# Side chains at the surface of an HNH endonuclease

A phenylalanine on a loop of the target, an HNH endonuclease, offers an aromatic ring to an approaching protein. Nearby lie a partly hydrophobic helix and a lysine-rich loop. The binder is a 66-residue miniprotein that meets this surface with a helix, three strands and their connecting loops.

Target sequence: MTPKKKDRITSIKNSSKKKKLENPDLSGFFRLMLEELSTIRMSMTGKAIHFPTVCNVCHILPKRLYKSVATCRDNIVFLHESEHTVFDMYLDRMEFDKLETEFPFVWKYAVKKVLDMESRGMIKERGRLIIEIIDRYDRRKD

Starting binder sequence: MEDPYELADRIADAIAEALGLDDWYVLVYAAELPGETRISIAFSKTEDFDDMDNVIVVKVIIRRRR

Folding the sequences together gives this model.
């Protein structure tokens, strides 16, 4: 048993124990999203969300890979926790046909928002997801 | 306590200590409602709070009776 470990733990209690986000704007953005959802109290699919948490604030383009739109409201969908997990799984695997059939309203909205953000030059990152969405859904020229 | 976010921070610190989450990222949200304070605390191993496999959420309701 090391006394320094206990002293370090006590010091953590005296200084804020929370890790600060590298982007402080992200914390404020989540608070704004939760304030909005606390007013709506409903997922985009119509499921009730009685006690909103960060698990209900879903990024369409993942914020770690698409930092240029991490705090963009157009990159957000409100989903129930049970929906969020499934939606993220399909998105991570790029199973667009399942997104189309199991989340038809949500996915139609999400695609529109991604293409709108792209057309406005807001998305700086060229990850696989944005490339595949453009390739599949941007019909301005065959 | 007048500032619900200061209360939320103290509660989050206590929970982090109790659950051994001292090195996790944390985000708090607090809302004042009539007769109660609602506090949402999210702990994440990474800065990606929207990855539910790496997030622990604690919901706190503080009700003032009478």
């Amino acid at each position: 048993m090391t006394p320094k470990k206990k002293d370090r733990i006590t010091s953590i209690k005296n200084s804020s124990k929370k890790k600060k986000l590298e982007n402080p704007d992200l914390s404020g953005f989540f608070r704004l999203m939760l304030e909005e959802l606390s007013t709506i109290r409903m997922s985009m699919t119509g499921k009730a969300i009685h006690f909103p948490t960060v698990c209900n604030v879903c990024h369409i383009l993942p914020k770690r890979l698409y930092k240029s739109v991490a705090t963009c409201r157009d990159n957000i969908v409100f989903l129930h926790e049970s929906e969020h997990t499934v939606f993220d799984m399909y998105l991570d695997r790029m199973e667009f046909d399942k997104l189309e059939t199991e989340f038809p309203f949500v996915w139609k909205y999400a695609v529109k928002k991604v293409l709108d953000m792209e057309s406005r030059g807001m998305i700086k990152e060229r990850g696989r997801l944005i490339i595949e969405i453009i390739d599949r859904y941007d019909r301005r020229k065959d | 306590m007048e500032d619900p976010y200061e209360l939320a921070d103290r509660i989050a610190d206590a929970i982090a200590e109790a659950l051994g989450l001292d090195d996790w990222y944390v985000l708090v949200y607090a809302a004042e409602l009539p007769g109660e304070t609602r506090i949402s605390i999210a702990f994440s191993k990474t800065e990606d709070f929207d990855d539910m496999d790496n997030v622990i959420v604690v919901k706190v309701i503080i009700r003032r009776r009478r």

All structures and binding effects described here come from computation, and none from measurement. Each variant is built on and compared with the parent sequence, the best design up to that point.

## The face of the binder's sheet

A42E gives a poorer predicted binder. Alanine on the binder's second strand rests against target V54, and with glutamate there the complex cannot be modelled reliably. A larger, charged side chain probably fits badly against this nonpolar neighbor.

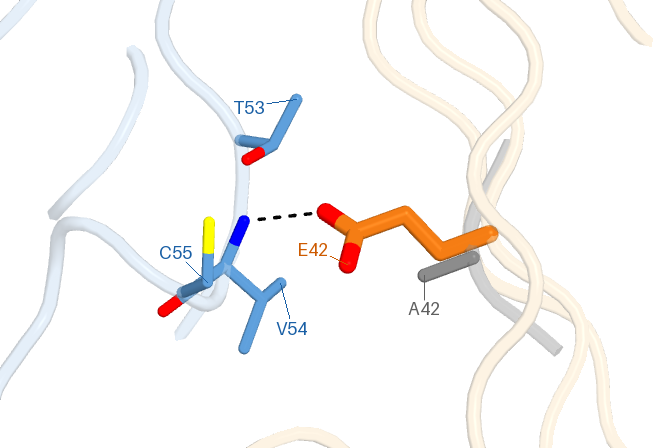
A42E beside target T53, V54 and C55, with the old side chain gray, the new one orange and target residues blue. In every panel, a dashed line is a polar contact in that particular model; the description keeps to bonds found in a majority of the models.

With Y29L, predicted affinity falls. The tyrosine, on the first strand, lies against L34 and E35 of the target helix. The variant has no dependable pose, but the result suggests that hydrophobicity alone cannot replace a broad ring with a polar tip.

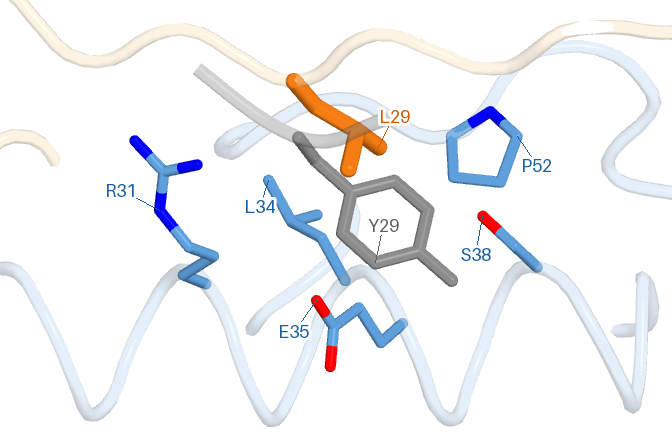
Y29L with target R31, L34, E35 and S38.

K59E lowers predicted affinity. This third-strand lysine lays its chain along target F51 and T53 and forms a salt bridge with target E81. Glutamate would bring like charges together, which may be why no convincing complex emerges.

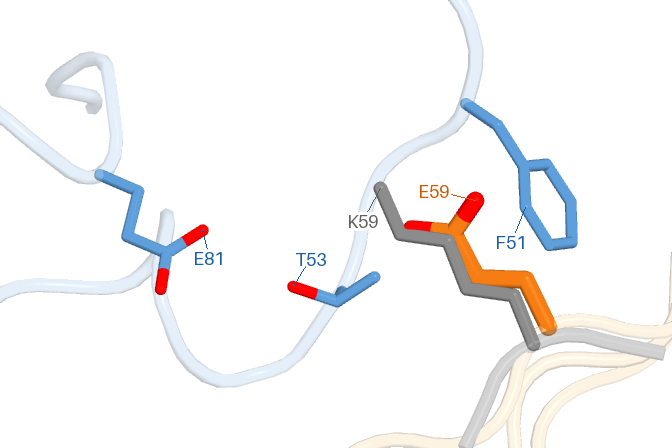
K59E with target F51, T53 and E81.

I61V leaves predicted affinity about the same. Farther along the third strand, valine touches target F51 as isoleucine does, so the extra carbon seems dispensable.

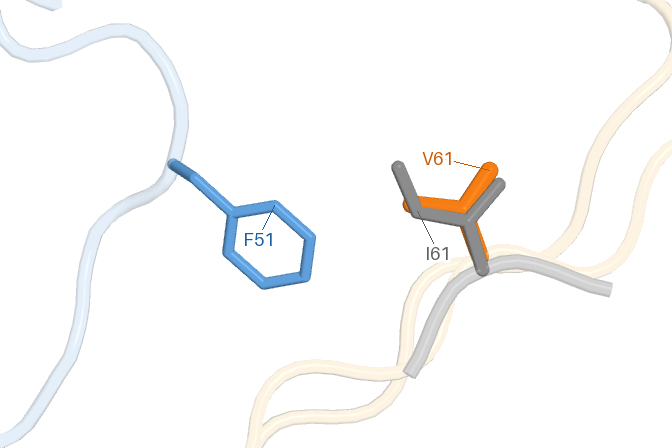
I61V next to target F51.

## The sheet and its flanking helix and loop

Combining D13P, M52L and K59E makes a far poorer predicted binder, with no trustworthy pose. In the parent sequence, D13 only grazes target K18, while loop residue M52 contacts target C55 and H84. K59E is already unfavorable alone, and proline may disturb the binder's helix, but the blame cannot be apportioned.

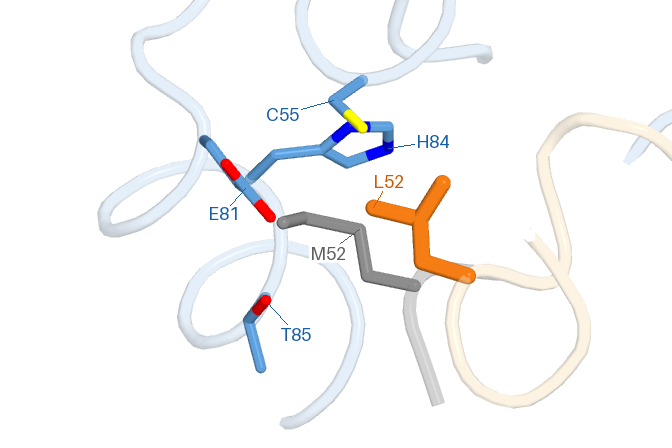
M52L among target C55, E81, H84 and T85.

Predicted affinity holds steady with I61M. Methionine keeps the contact with target F51. Elsewhere, binder S40 and D50 settle against target T53 and K63 respectively, and binder F49 leaves target L21. Position 61 appears to accept nonpolar chains of several shapes.

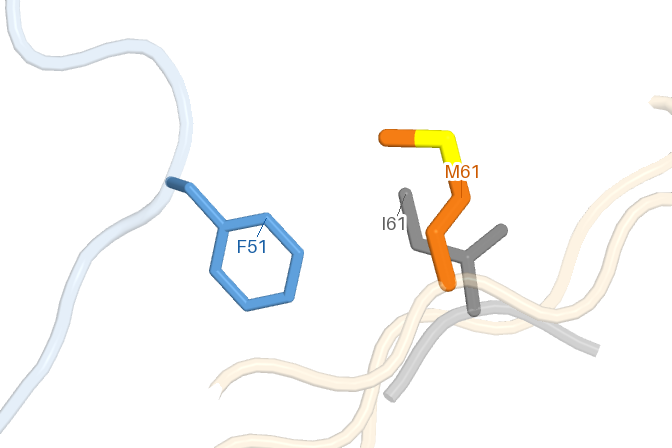
I61M next to target F51.

When V26Y, Y29L and S40Y come together, predicted affinity falls steeply. Binder V26 normally meets target K18, and binder S40 just brushes target F51, P52 and T53. The new rings may crowd the interface, adding to the known cost of Y29L, though no reliable structure is available to show this.

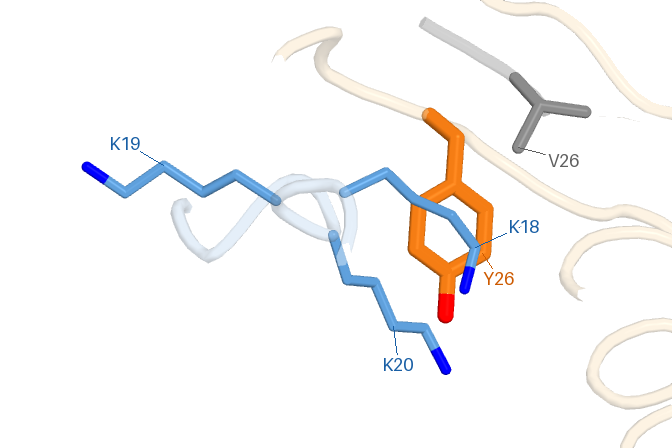
V26Y near target K18, K19 and K20.

The variant with R38L, M52P and V55T is a poorer predicted binder, and its placement is uncertain. Second-strand R38 lies on target F51 and hydrogen-bonds to the backbone of target H50, a bond that a leucine side chain cannot make. The loop substitutions alter residues facing target V54, C55 and H84, so the cause remains open.

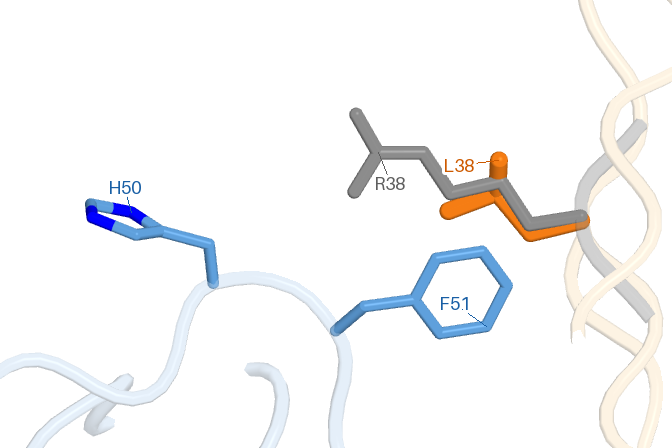
R38L near target H50 and F51, with the variant laid onto the earlier design's pose.

Y29E, R38A and F49L together reduce predicted affinity, again without a credible complex. They remove the ring against target L34, the arginine against target F51, and the loop phenylalanine that touches target L21, F30 and V54. Lost surface coverage is a plausible explanation, though no single substitution is isolated.

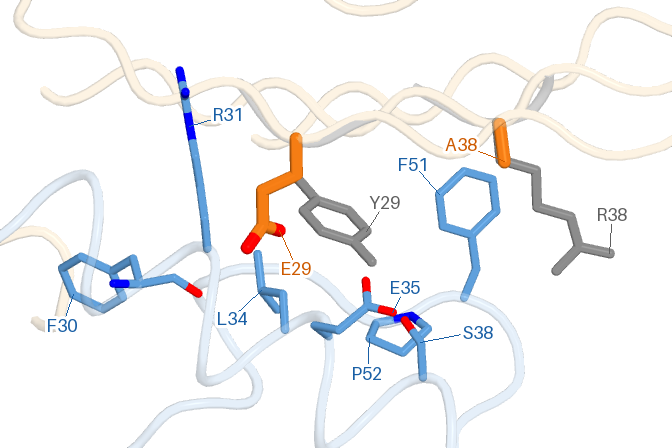
Y29E and R38A near target L34, E35 and F51, with the variant laid onto the earlier design's pose.

K59P also yields a poorer predicted binder. Proline lacks the reach and charge that lysine offers to target F51, T53 and E81, and it removes a backbone NH from a strand. Either could account for the absence of a well-defined pose.

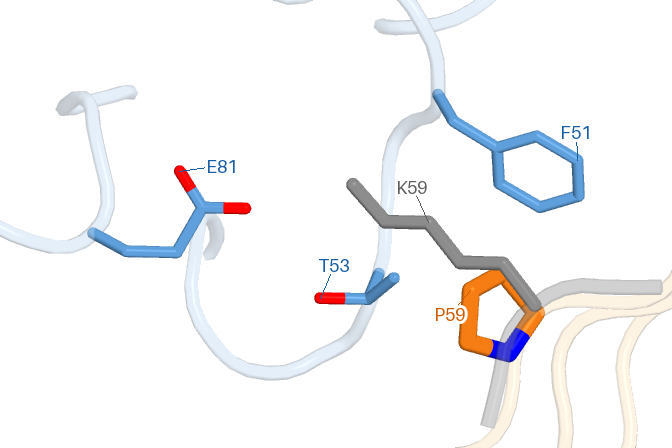
K59P with target F51, T53 and E81.

## The binder's long loop and the target's helices

M52R makes little difference to predicted affinity. The methionine contacts with target C55 and H84 give way to a salt bridge with target D92, but the arginine also approaches the positive target R64. These gains and costs may roughly cancel.

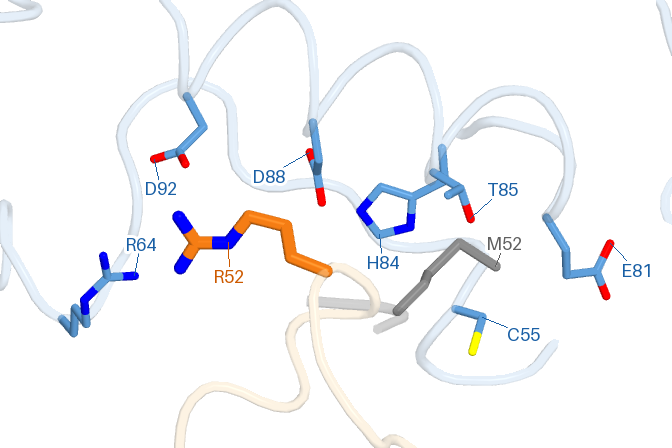
M52R with target C55, R64, H84 and D92.

With L27F, predicted affinity rises. First-strand leucine touches target F30 and V54; phenylalanine keeps both and reaches target S27, R31 and L34. The larger ring probably fills this mostly nonpolar patch more completely. Smaller shifts accompany it: binder A42 leaves target V54, and binder S40 meets target T53. This variant becomes the parent sequence.

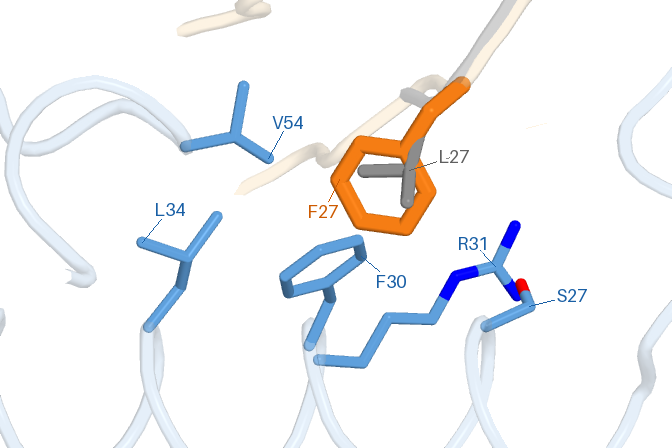
L27F among target S27, F30, R31, L34 and V54.

Adding A12E, D51K and M52P produces a far better predicted binder. Neither A12 nor D51 of the binder has a persistent target contact beforehand. Now E12, on the binder's helix, forms a salt bridge with target K18, and loop residue K51 forms one with target D88. Binder P52 retains the contacts with target C55 and H84 and adds target E81.

Complementary charges and a stiffer loop could both contribute, but no substitution can take the credit alone. M52P also appears in an earlier unfavorable combination, which shows how little a group's result says about each member. All three substitutions are carried forward.

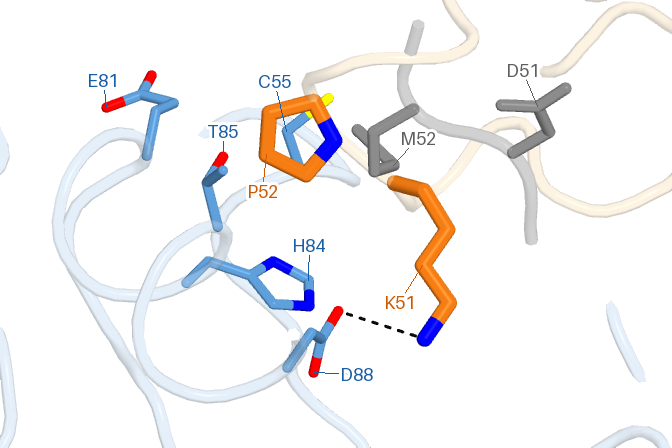
M52P and D51K near target C55, E81, H84 and D88, with the old binder laid onto the new pose.

## Contacts with the target's loops

E47Y, D48N and I61L together cause a large fall in predicted affinity, and no dependable pose remains. In the parent's loop, E47 lies on target L21 and E22, hydrogen-bonds to the latter's backbone and pairs with target R64, while D48 pairs with target K63. Since position 61 tolerates other nonpolar residues, losing these acids is the likelier cause, although that is untested.

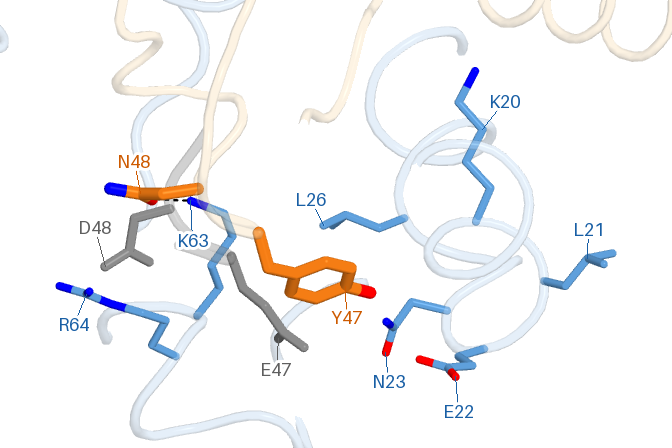
E47Y and D48N near target L21, E22, K63 and R64.

K59R is a poorer predicted binder. In this parent, lysine touches target F51 and T53 but no longer pairs with target E81. Arginine keeps those contacts, restores the salt bridge and hydrogen-bonds to the backbone of target F51. The local contacts therefore do not explain the result, though a backbone hydrogen bond between binder W24 and target K19 disappears.

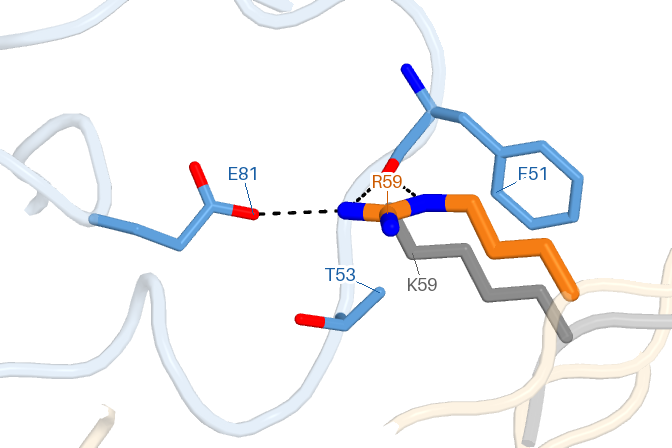
K59R with target F51, T53 and E81.

## The first strand and the loop edges

Predicted affinity drops sharply with F27Y, Y29D and E47Y. Binder Y27 hydrogen-bonds to the backbone of target S27 and R31 but leaves target L34. Binder D29 keeps only target L34, giving up target R31 and E35, and binder Y47 loses the salt bridge to target R64.

Binder Y5 and V26 also lose their contacts, and the backbone bond from binder V28 to target R31 breaks. The first strand seems to sit less well, although the individual effects cannot be separated.

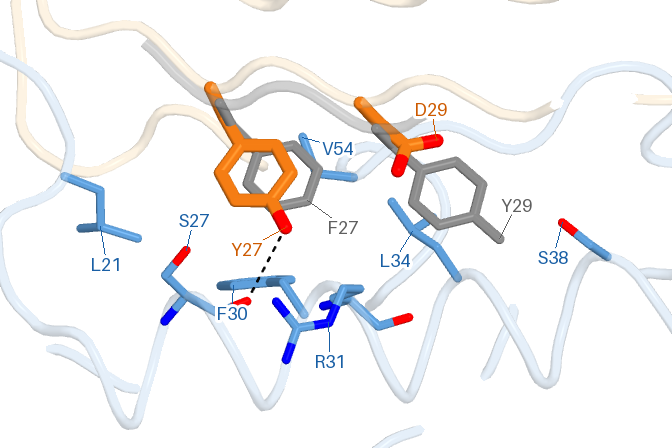
F27Y and Y29D with target S27, F30, R31 and L34.

V55P gives a better predicted binder. Valine in the binder's loop only skims target C55, whereas proline rests against it. The closer fit, perhaps with a more rigid loop, apparently outweighs the loss of the salt bridge between binder E47 and target R64. The proline joins the parent sequence.

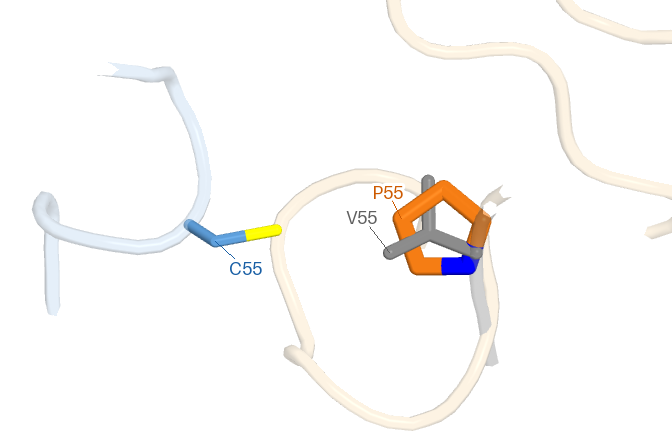
V55P beside target C55.

With K45Y, predicted affinity falls a long way. This loop lysine makes only glancing contact with target K19, and tyrosine finds no lasting partner. The effect may be indirect, since binder W24 and E47 lose their hydrogen bonds to the backbone of target K19 and E22 respectively.

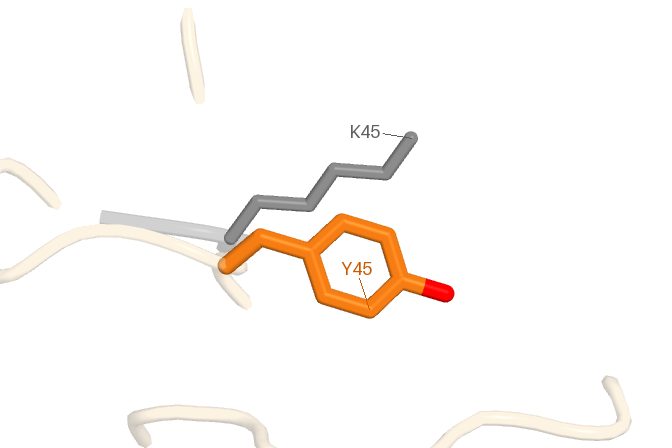
K45Y, with no target residue close enough to be drawn.

L33S leaves predicted affinity essentially unchanged. This first-strand leucine hardly reaches target R41, and serine makes no steady contact, consistent with a peripheral position.

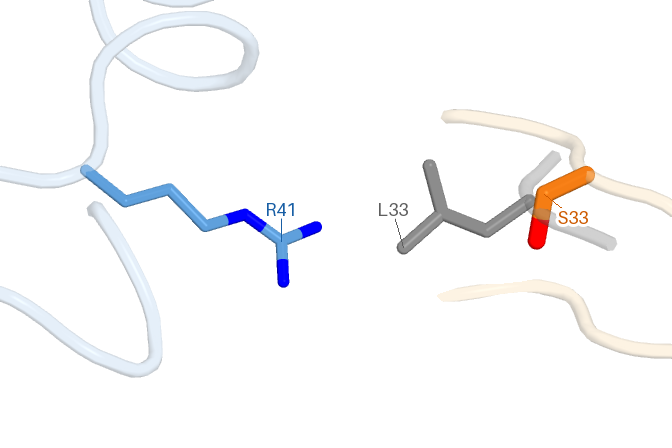
L33S near target R41.

## The interface as a whole

The best design carries A12E, L27F, D51K, M52P and V55P. It is a far better predicted binder than the starting sequence, and its interface is modelled with confidence.

Final binder sequence: MEDPYELADRIEDAIAEALGLDDWYVFVYAAELPGETRISIAFSKTEDFDKPDNPIVVKVIIRRRR

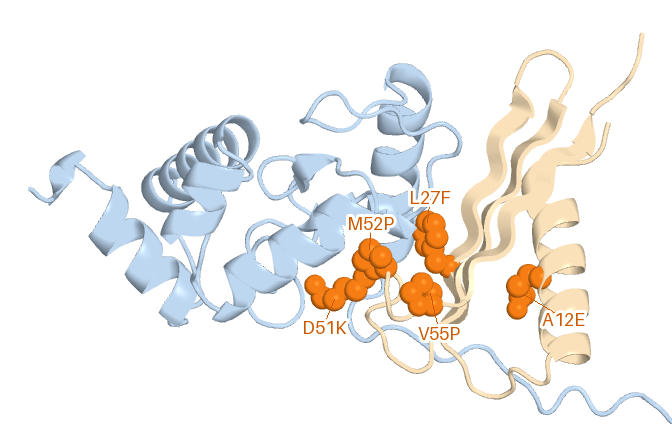
The final complex, with the target pale blue, the binder pale orange and side chains that differ from the start as orange spheres.

The predictions favor aromatic coverage of target F30, L34 and V54, supplied by binder F27, Y29 and F49. Phenylalanine beats leucine at binder position 27, and tyrosine beats leucine at 29. Around target F51, they favor lysine at binder position 59 and accept isoleucine, valine or methionine at 61. Binder R38 also covers that ring, though it is never varied alone.

Toward the edges, the favored design matches charges, pairing binder E12 with target K18, binder D48 and D50 with target K63, and binder K51 with target D88. Prolines at binder positions 52 and 55 sit against target C55. Of these choices, only P55 has support from a single substitution.

The predictions disfavor glutamate at binder position 42, tyrosine at 45, and glutamate, proline or even arginine at 59. Combinations that replace binder E47 or Y29 also fare poorly. Finally, they favor preserving the hydrogen bonds to the backbone of target K19 and E22, because an added salt bridge does not guarantee higher predicted affinity.